Interviewer: The target is a glycosyltransferase from Klebsiella pneumoniae, with this sequence: MKNEIIILTRSLPMHNIGGMEVVCWDLCCALANKGYQITVLTTVLPEGARYDNIHGHLKVVPISNTIAGKYNKAWWVGTAEYLRSNMGKNIHAVISISAAGFSCLKYKNNFKNTKFIRQAHGTSYYEFF

The starting minibinder is: MKTAADYLKKLKDPPLMLVEGRDEIEVIVKTEKDAKKAVKLLKKFYKDKYGKKAKFSISELDDPKGETRYNVQLDN

Folding the sequences together gives this model.
Amino acid sequence: MKNEIIILTRSLPMHNIGGMEVVCWDLCCALANKGYQITVLTTVLPEGARYDNIHGHLKVVPISNTIAGKYNKAWWVGTAEYLRSNMGKNIHAVISISAAGFSCLKYKNNFKNTKFIRQAHGTSYYEFF
Amino acid sequence: MKTAADYLKKLKDPPLMLVEGRDEIEVIVKTEKDAKKAVKLLKKFYKDKYGKKAKFSISELDDPKGETRYNVQLDN
Repeated sequence: MKNEIIILTRSLPMHNIGGMEVVCWDLCCALANKGYQITVLTTVLPEGARYDNIHGHLKVVPISNTIAGKYNKAWWVGTAEYLRSNMGKNIHAVISISAAGFSCLKYKNNFKNTKFIRQAHGTSYYEFF
Repeated sequence: MKTAADYLKKLKDPPLMLVEGRDEIEVIVKTEKDAKKAVKLLKKFYKDKYGKKAKFSISELDDPKGETRYNVQLDN
């Protein structure tokens, strides 16, 4: 299915209300409302967290053993492994919010028709995206 | 106006990645030595810009070529 998009962010409004979290969530919802199937990889959610799944078009997948809102080794390993386990699938895009998707880049060449996009303010020299 | 990137010019190597947003600072550098220096530089940047103390965390990751790199992130 060509309409799948994977979005990676360390934080969503469920974790903390801030500009990055709100912009990321608005993007996810907008793409889901356009008919994309959106999977959001994020850190462990607070107990009882709830969200509008946009009629099943949007799902949030917390990465095991992460710390809410932070990058740790489990985040880097778990997100890369998620991408590896999706080899062969027809993913439209992988969108890294800030640095969140950096370790997924090791598999970029295994996804020939997938766009790898970084959404961020302010960047310096970056040779992998 | 000085940016996080301006402060990080003192690193031996430029960052592999830098993001400075309203409530976030995230940097990936080649070595642990550079990560520790980046923490010092970014604490100074944050104090100079916002008048507040900041804490930063370091985590290890592999880059796409399999080399160990270091992420420095602003703690909430």

Designer: All structures and effects on binding here are computed predictions, presumably reasonable but not measured.

Interviewer: With the starting binder as the reference, is binding lost with Leu16Lys + Glu20Gln?

Designer: Yes, predicted binding declines. Binder Leu16 only grazes target Tyr125, Tyr126 and Glu127, and binder Glu20 brushes target His121 and Gly122. The variant has no reliable placement, and such light contacts don't explain why.

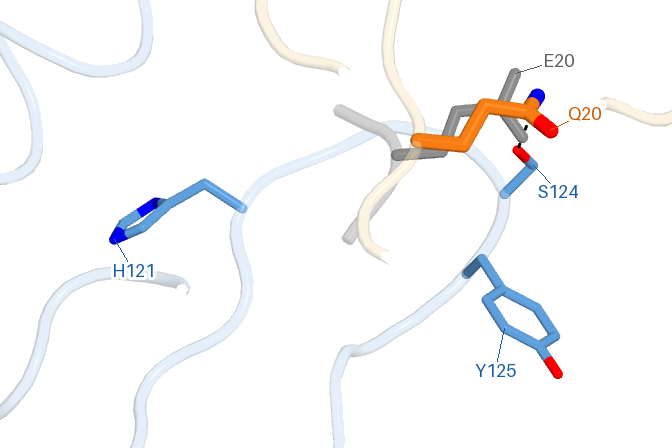
Glu20Gln near target His121, Ser124 and Tyr125, with the old side chain gray, the new one orange and target residues blue. Throughout, dashed lines are the polar contacts of just the one model drawn; the text goes by what most predictions agree on, which may be fewer bonds.

Interviewer: Tell me whether Ser59Tyr + Pro64Tyr binds better or worse than the reference.

Designer: Worse, in the prediction. Binder Ser59 touches target Asn72 and hydrogen-bonds to Trp76, while binder Pro64 rests against target Phe102, Leu105 and Phe128. With both tyrosines, the binding position becomes uncertain, perhaps because one or both rings are too bulky.

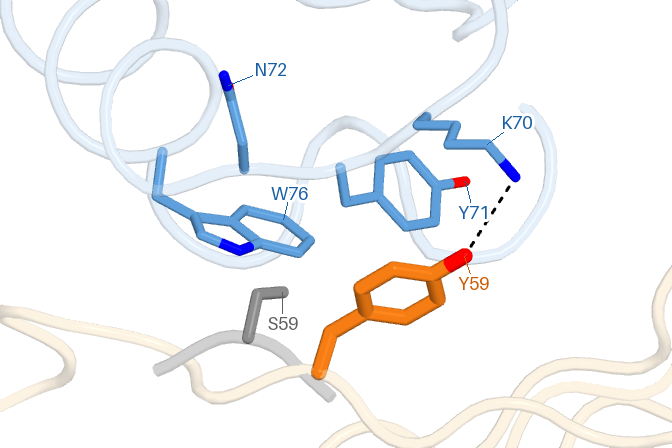
Ser59Tyr with target Lys70, Tyr71, Asn72 and Trp76.

Interviewer: Predict the consequence of Leu61Val for target engagement.

Designer: Probably stronger engagement. On the binder's third strand, Leu61 lies against target Trp76 and Phe102. Valine keeps both and adds target Ser103, although binder Pro64 loses touch with target Phe102. The shorter, beta-branched side chain may suit both the strand and this aromatic patch. This variant becomes the reference.

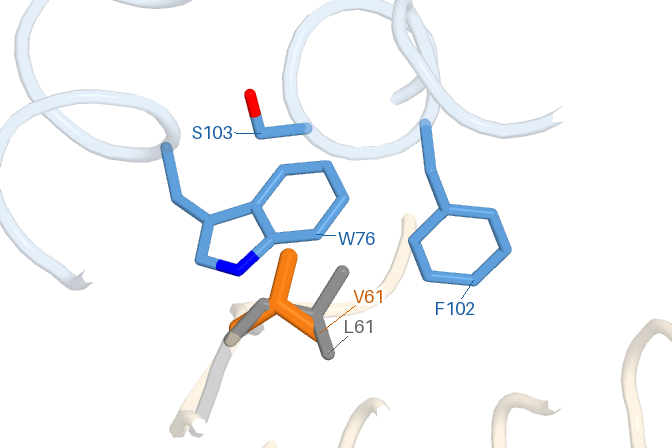
Leu61Val with target Trp76, Phe102 and Ser103.

Interviewer: Does the Gly66Asp variant outperform the reference?

Designer: No, it is predicted to underperform badly. Gly66, on the binder's fourth strand, has no stable target contact, and the variant cannot be placed with confidence. The contacts offer no explanation, though glycine may permit a backbone shape that aspartate resists.

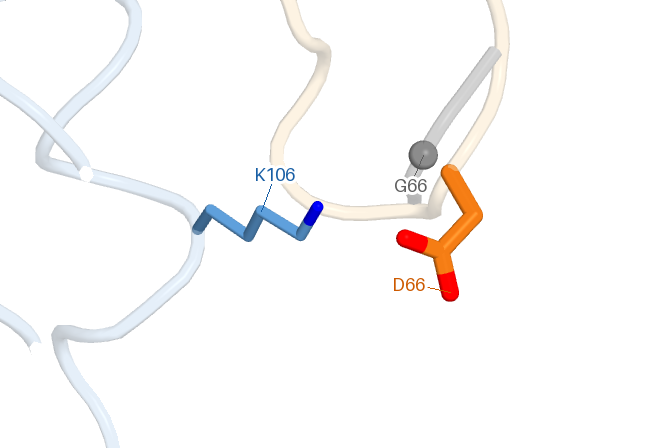
Gly66Asp with target Lys106.

Interviewer: Is this binder improved by Leu16Ile + Glu32Lys?

Designer: It appears so from the prediction. On the binder's first strand, Leu16 touches target Phe128. Isoleucine keeps that, reaches target Phe102 and makes a backbone-to-backbone hydrogen bond with target Glu127. Binder position 32, in the second helix, has no lasting contact either way. The new contacts hint at isoleucine, but neither replacement is isolated. Both enter the reference.

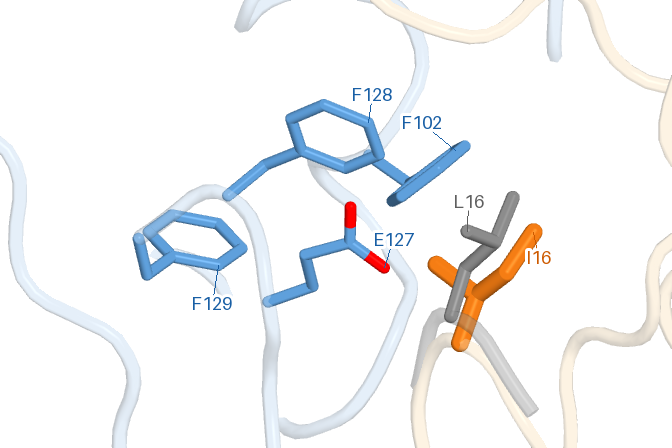
Leu16Ile with target Phe102, Glu127, Phe128 and Phe129.

Interviewer: Can Val61Leu + Asp63Asn be regarded as beneficial for engagement?

Designer: No, it is predicted to be highly detrimental. Restoring leucine gives up target Ser103, and binder position 63 trades target Phe102 and Phe128 for Phe129. Binder Val19 also loses target Ser98. Undoing the earlier gain at position 61 plausibly contributes, but the asparagine's share is unknown.

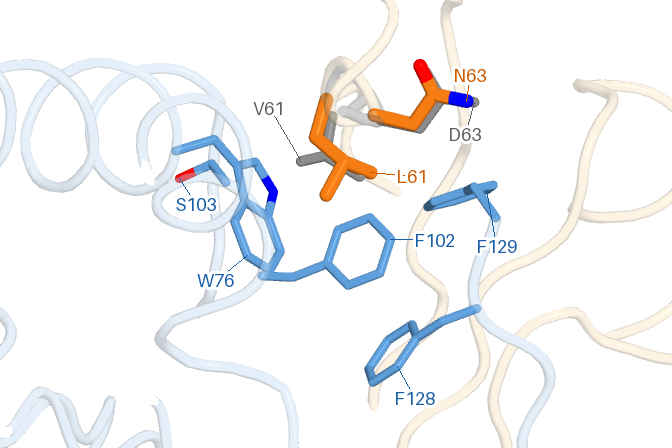
Val61Leu + Asp63Asn with target Trp76, Phe102, Ser103, Phe128 and Phe129.

Interviewer: Is binding lost with Glu26Leu?

Designer: No, predicted binding rises greatly. Glu26, on the binder's second strand, forms a salt bridge with target Arg10 and hydrogen bonds to target Tyr71 and the Ala99 backbone. Leucine keeps only the packing against Tyr71 and Ala99. Elsewhere, binder Asp62 gains packing and a salt bridge with target Lys106, while binder Val19 and Asp63 shed some packing. Burying a carboxylate here may cost more in lost hydration than its polar bonds repay. This is the new reference.

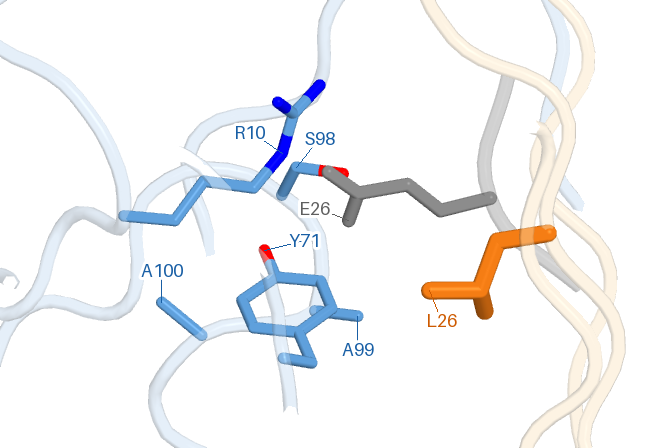
Glu26Leu with target Arg10, Tyr71, Ser98, Ala99 and Ala100.

Interviewer: Tell me whether Val61Ile + Gly66Asp leaves binding better or worse.

Designer: Far worse, as modelled. Isoleucine meets the same target residues as valine, and binder position 66 still only skims target Lys106. However, binder Asp62 switches its salt bridge from target Lys106 to Lys73, and binder Ile16 loses target Phe128. Gly66Asp already looks harmful alone, so isoleucine need not be responsible.

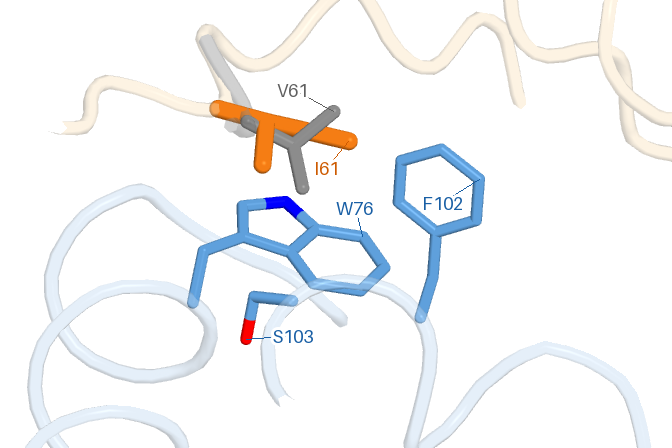
Val61Ile with target Trp76, Phe102 and Ser103.

Interviewer: What consequence do you predict for Glu24Val?

Designer: Probably much weaker engagement. Glu24, on the binder's second strand, now forms a salt bridge with target Arg10 and a hydrogen bond to Ser98. Valine holds no consistent contact, the binder shifts, and its Leu18 stops packing against target Tyr125. Unlike at nearby position 26, the carboxylate here seems to act as an anchor.

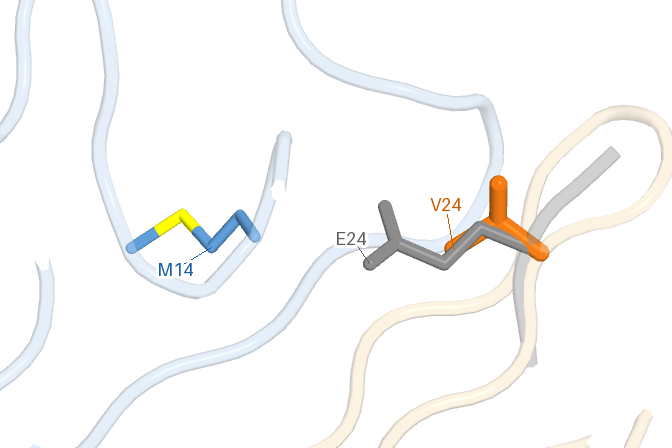
Glu24Val near target Met14, with the old binder laid onto the new pose.

Interviewer: Does Leu18Ile + Gly66Glu outperform the reference?

Designer: No, it falls far short in the prediction. Binder Leu18 packs against target Tyr125 and pairs with its backbone, whereas isoleucine does neither. Binder Glu20 loses its backbone bond to target Thr123, and binder Ile16 loses target Phe128. The new glutamate packs against target Lys106 in place of binder Asp62. The first strand seems to loosen, though either replacement could be the cause.

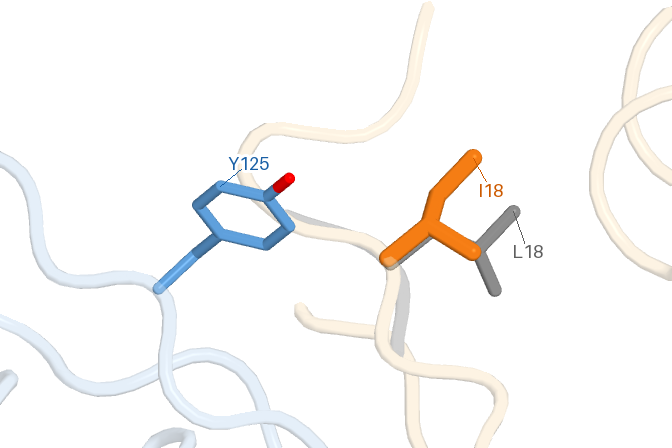
Leu18Ile with target Tyr125.

Interviewer: Is the binder improved by Asp63Tyr?

Designer: It appears not; predicted binding worsens sharply. Asp63, on the binder's third strand, sits against target Phe102, and with tyrosine no dependable complex emerges. An aromatic neighbor doesn't guarantee room for another ring, and the lost charge may also matter.

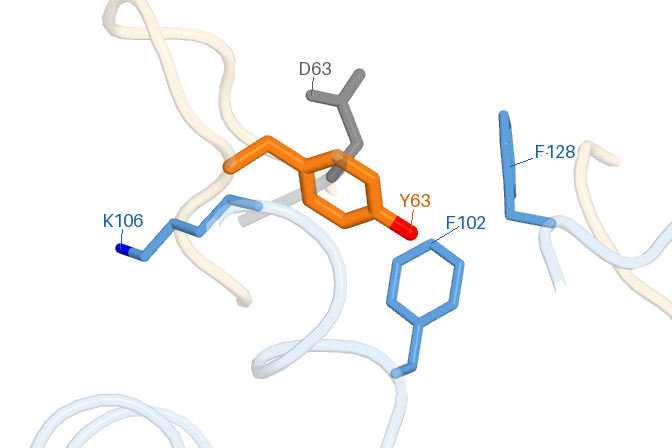
Asp63Tyr laid onto the earlier design's pose, with target Phe102, Lys106 and Phe128.

Interviewer: Can Met17Val + Glu60Trp be considered beneficial?

Designer: No, it is expected to be very detrimental. Binder Met17 reaches target Ala99, Phe102 and Arg118, and binder Glu60 forms a salt bridge with target Lys73. The variant's placement is unresolved. Shortening the first side chain could cost packing, and tryptophan cannot form that salt bridge, but their effects can't be separated.

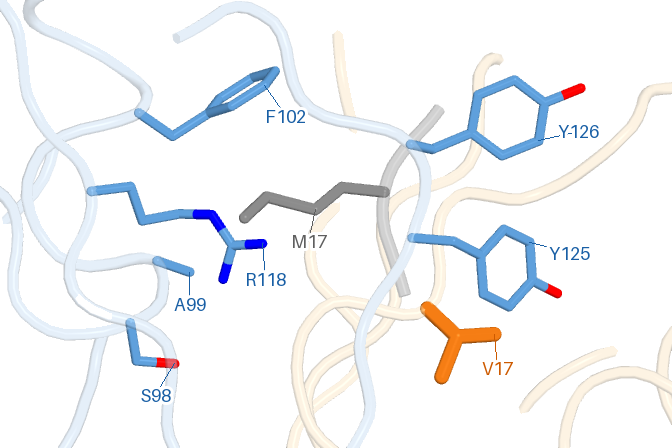
Met17Val laid onto the earlier design's pose, with target Ser98, Ala99, Phe102, Arg118, Tyr125 and Tyr126.

Interviewer: Is binding lost with Asp62Phe?

Designer: Yes, computed binding declines steeply. Binder Asp62 lies against target Lys106 and pairs with its charge, while phenylalanine contacts target Val77 instead. Binder Gln73 also loses its hydrogen bond to the backbone of target Tyr71. The new hydrophobic contact apparently doesn't repay these losses.

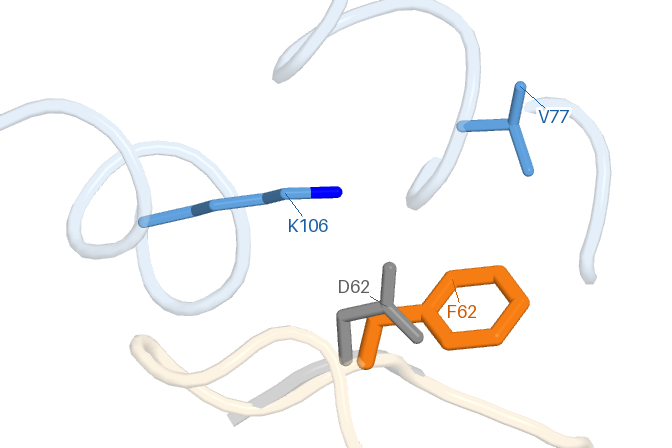
Asp62Phe with target Val77 and Lys106.

Interviewer: Tell me whether Ile16Val + Val61Trp binds better or worse than the reference.

Designer: Much worse, by prediction. Binder Ile16 and Val61 both meet target Phe102, within the aromatic surface that includes Trp76 and Phe128. The variant finds no convincing fit. Tryptophan may overcrowd one site, valine may underfill the other, or both.

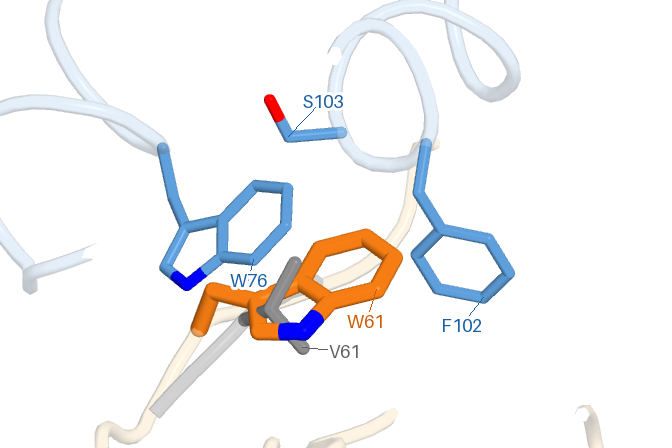
Val61Trp laid onto the earlier design's pose, with target Trp76, Phe102 and Ser103.

Interviewer: Predict what Met17Ser does to engagement.

Designer: Probably weaker engagement. Methionine's packing against target Ala99, Phe102 and Arg118 disappears, and serine merely brushes target Tyr126. Binder Asp75 gains a salt bridge with target Lys70, which doesn't make up the difference. A long, nonpolar side chain seems needed to fill this space.

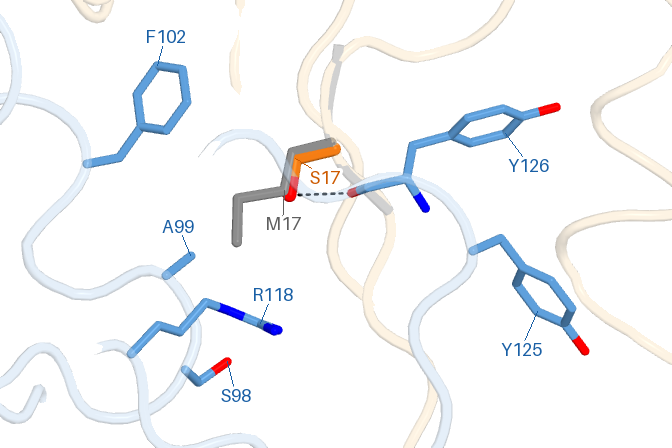
Met17Ser with target Ser98, Ala99, Phe102, Arg118, Tyr125 and Tyr126.

Interviewer: Does Gly66Asp alone, made on the current reference, outperform it?

Designer: No, it is predicted to underperform by a wide margin. Glycine hardly reaches target Lys106, while aspartate packs against it and forms a salt bridge. Binder Asp62, however, loses its packing on that lysine. Since every variant with an acid at binder position 66 fares poorly, even before the Asp62 contact appears, a backbone preference for glycine is a plausible common cause.

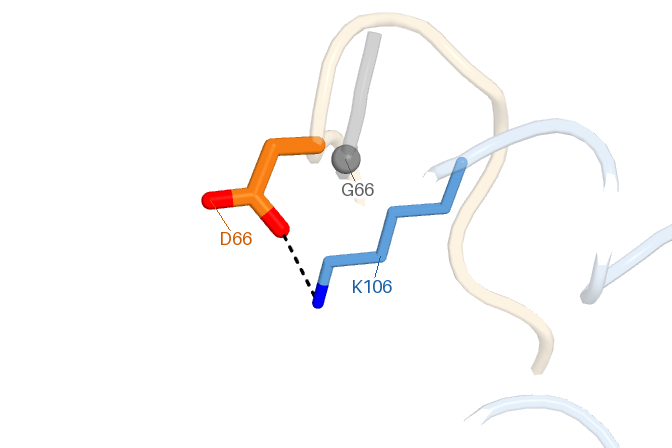
Gly66Asp with target Lys106.

Interviewer: Is the binder improved by Leu18Phe?

Designer: It appears not; predicted binding is about the same. Phenylalanine keeps the backbone hydrogen bond with target Tyr125 but loses leucine's packing there. This suggests that backbone pairing matters more than side-chain packing at this position. The reference keeps leucine.

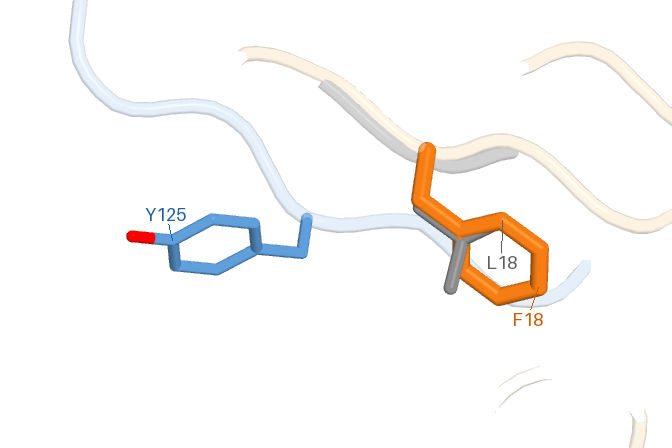
Leu18Phe with target Tyr125.

Interviewer: Can Gln73Glu + Asp75Ala be regarded as beneficial?

Designer: No, it looks inconsequential in the prediction. Like glutamine, binder Glu73 packs against target Tyr71 and hydrogen-bonds to its backbone, and it adds a salt bridge with target Arg10. Binder loop position 75 only grazes target Lys70 either way. The new bridge may just offset the cost of dehydrating its charges. Neither replacement is kept.

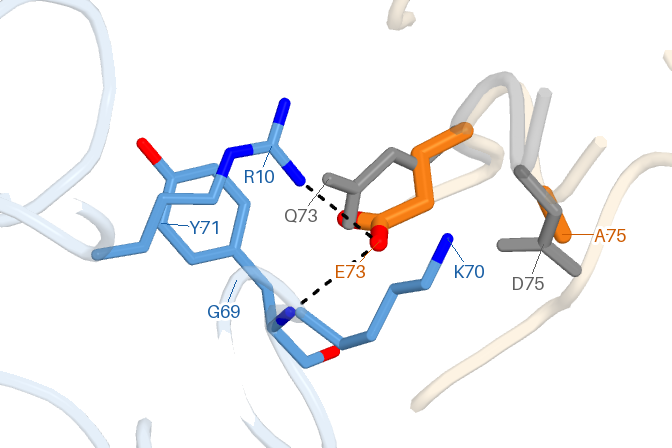
Gln73Glu + Asp75Ala with target Arg10, Gly69, Lys70 and Tyr71.

Interviewer: Is binding lost with Ile16Leu + Asn71Tyr?

Designer: Yes, predicted binding drops heavily. Binder Ile16 contacts target Phe102 and Phe128, and Asn71, on the binder's fourth strand, lies against target Trp76. The variant has no trustworthy bound arrangement. Leucine may undo the earlier gain and tyrosine may crowd the tryptophan, but neither is tested alone.

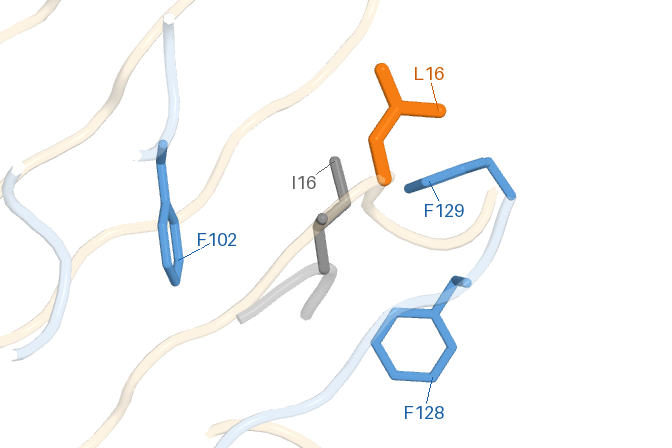
Ile16Leu with target Phe102, Phe128 and Phe129.

Interviewer: Which design is best overall?

Designer: The one carrying Leu16Ile + Glu26Leu + Glu32Lys + Leu61Val. It is predicted to bind far better than the start, with a confidently modelled interface. Its sequence is: MKTAADYLKKLKDPPIMLVEGRDEILVIVKTKKDAKKAVKLLKKFYKDKYGKKAKFSISEVDDPKGETRYNVQLDN

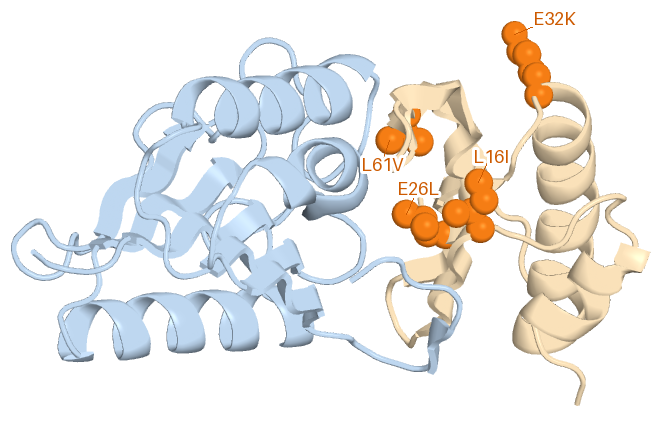
The whole final complex, with the target pale blue, the binder pale orange and side chains that differ from the start as orange spheres.

Interviewer: What does this target want from a binder?

Designer: The predictions favor a core of closely fitted aliphatic side chains. That means binder Ile16 and Val61 on the target's Trp76, Phe102 and Phe128 surface, binder Leu26 against target Tyr71 and Ala99, and a long binder Met17 reaching target Ala99, Phe102 and Arg118.

Around that core, they favor acids at binder positions 24 and 62, facing target Arg10 and Lys106, and a first strand whose positions 18 and 20 pair with the backbone of target Tyr125 and Thr123. The binder seems to tolerate phenylalanine at 18, and glutamate at 73 together with alanine at 75.

They disfavor acids in place of binder Gly66 and hydrophobic replacements for the two anchoring acids. Every variant with a new aromatic ring in binder positions 59 to 64 also fares worse, though only those at 62 and 63 are isolated. An extra salt bridge is no guarantee of better predicted binding, and the largest gain comes from replacing a charged side chain with a nonpolar one that keeps its packing.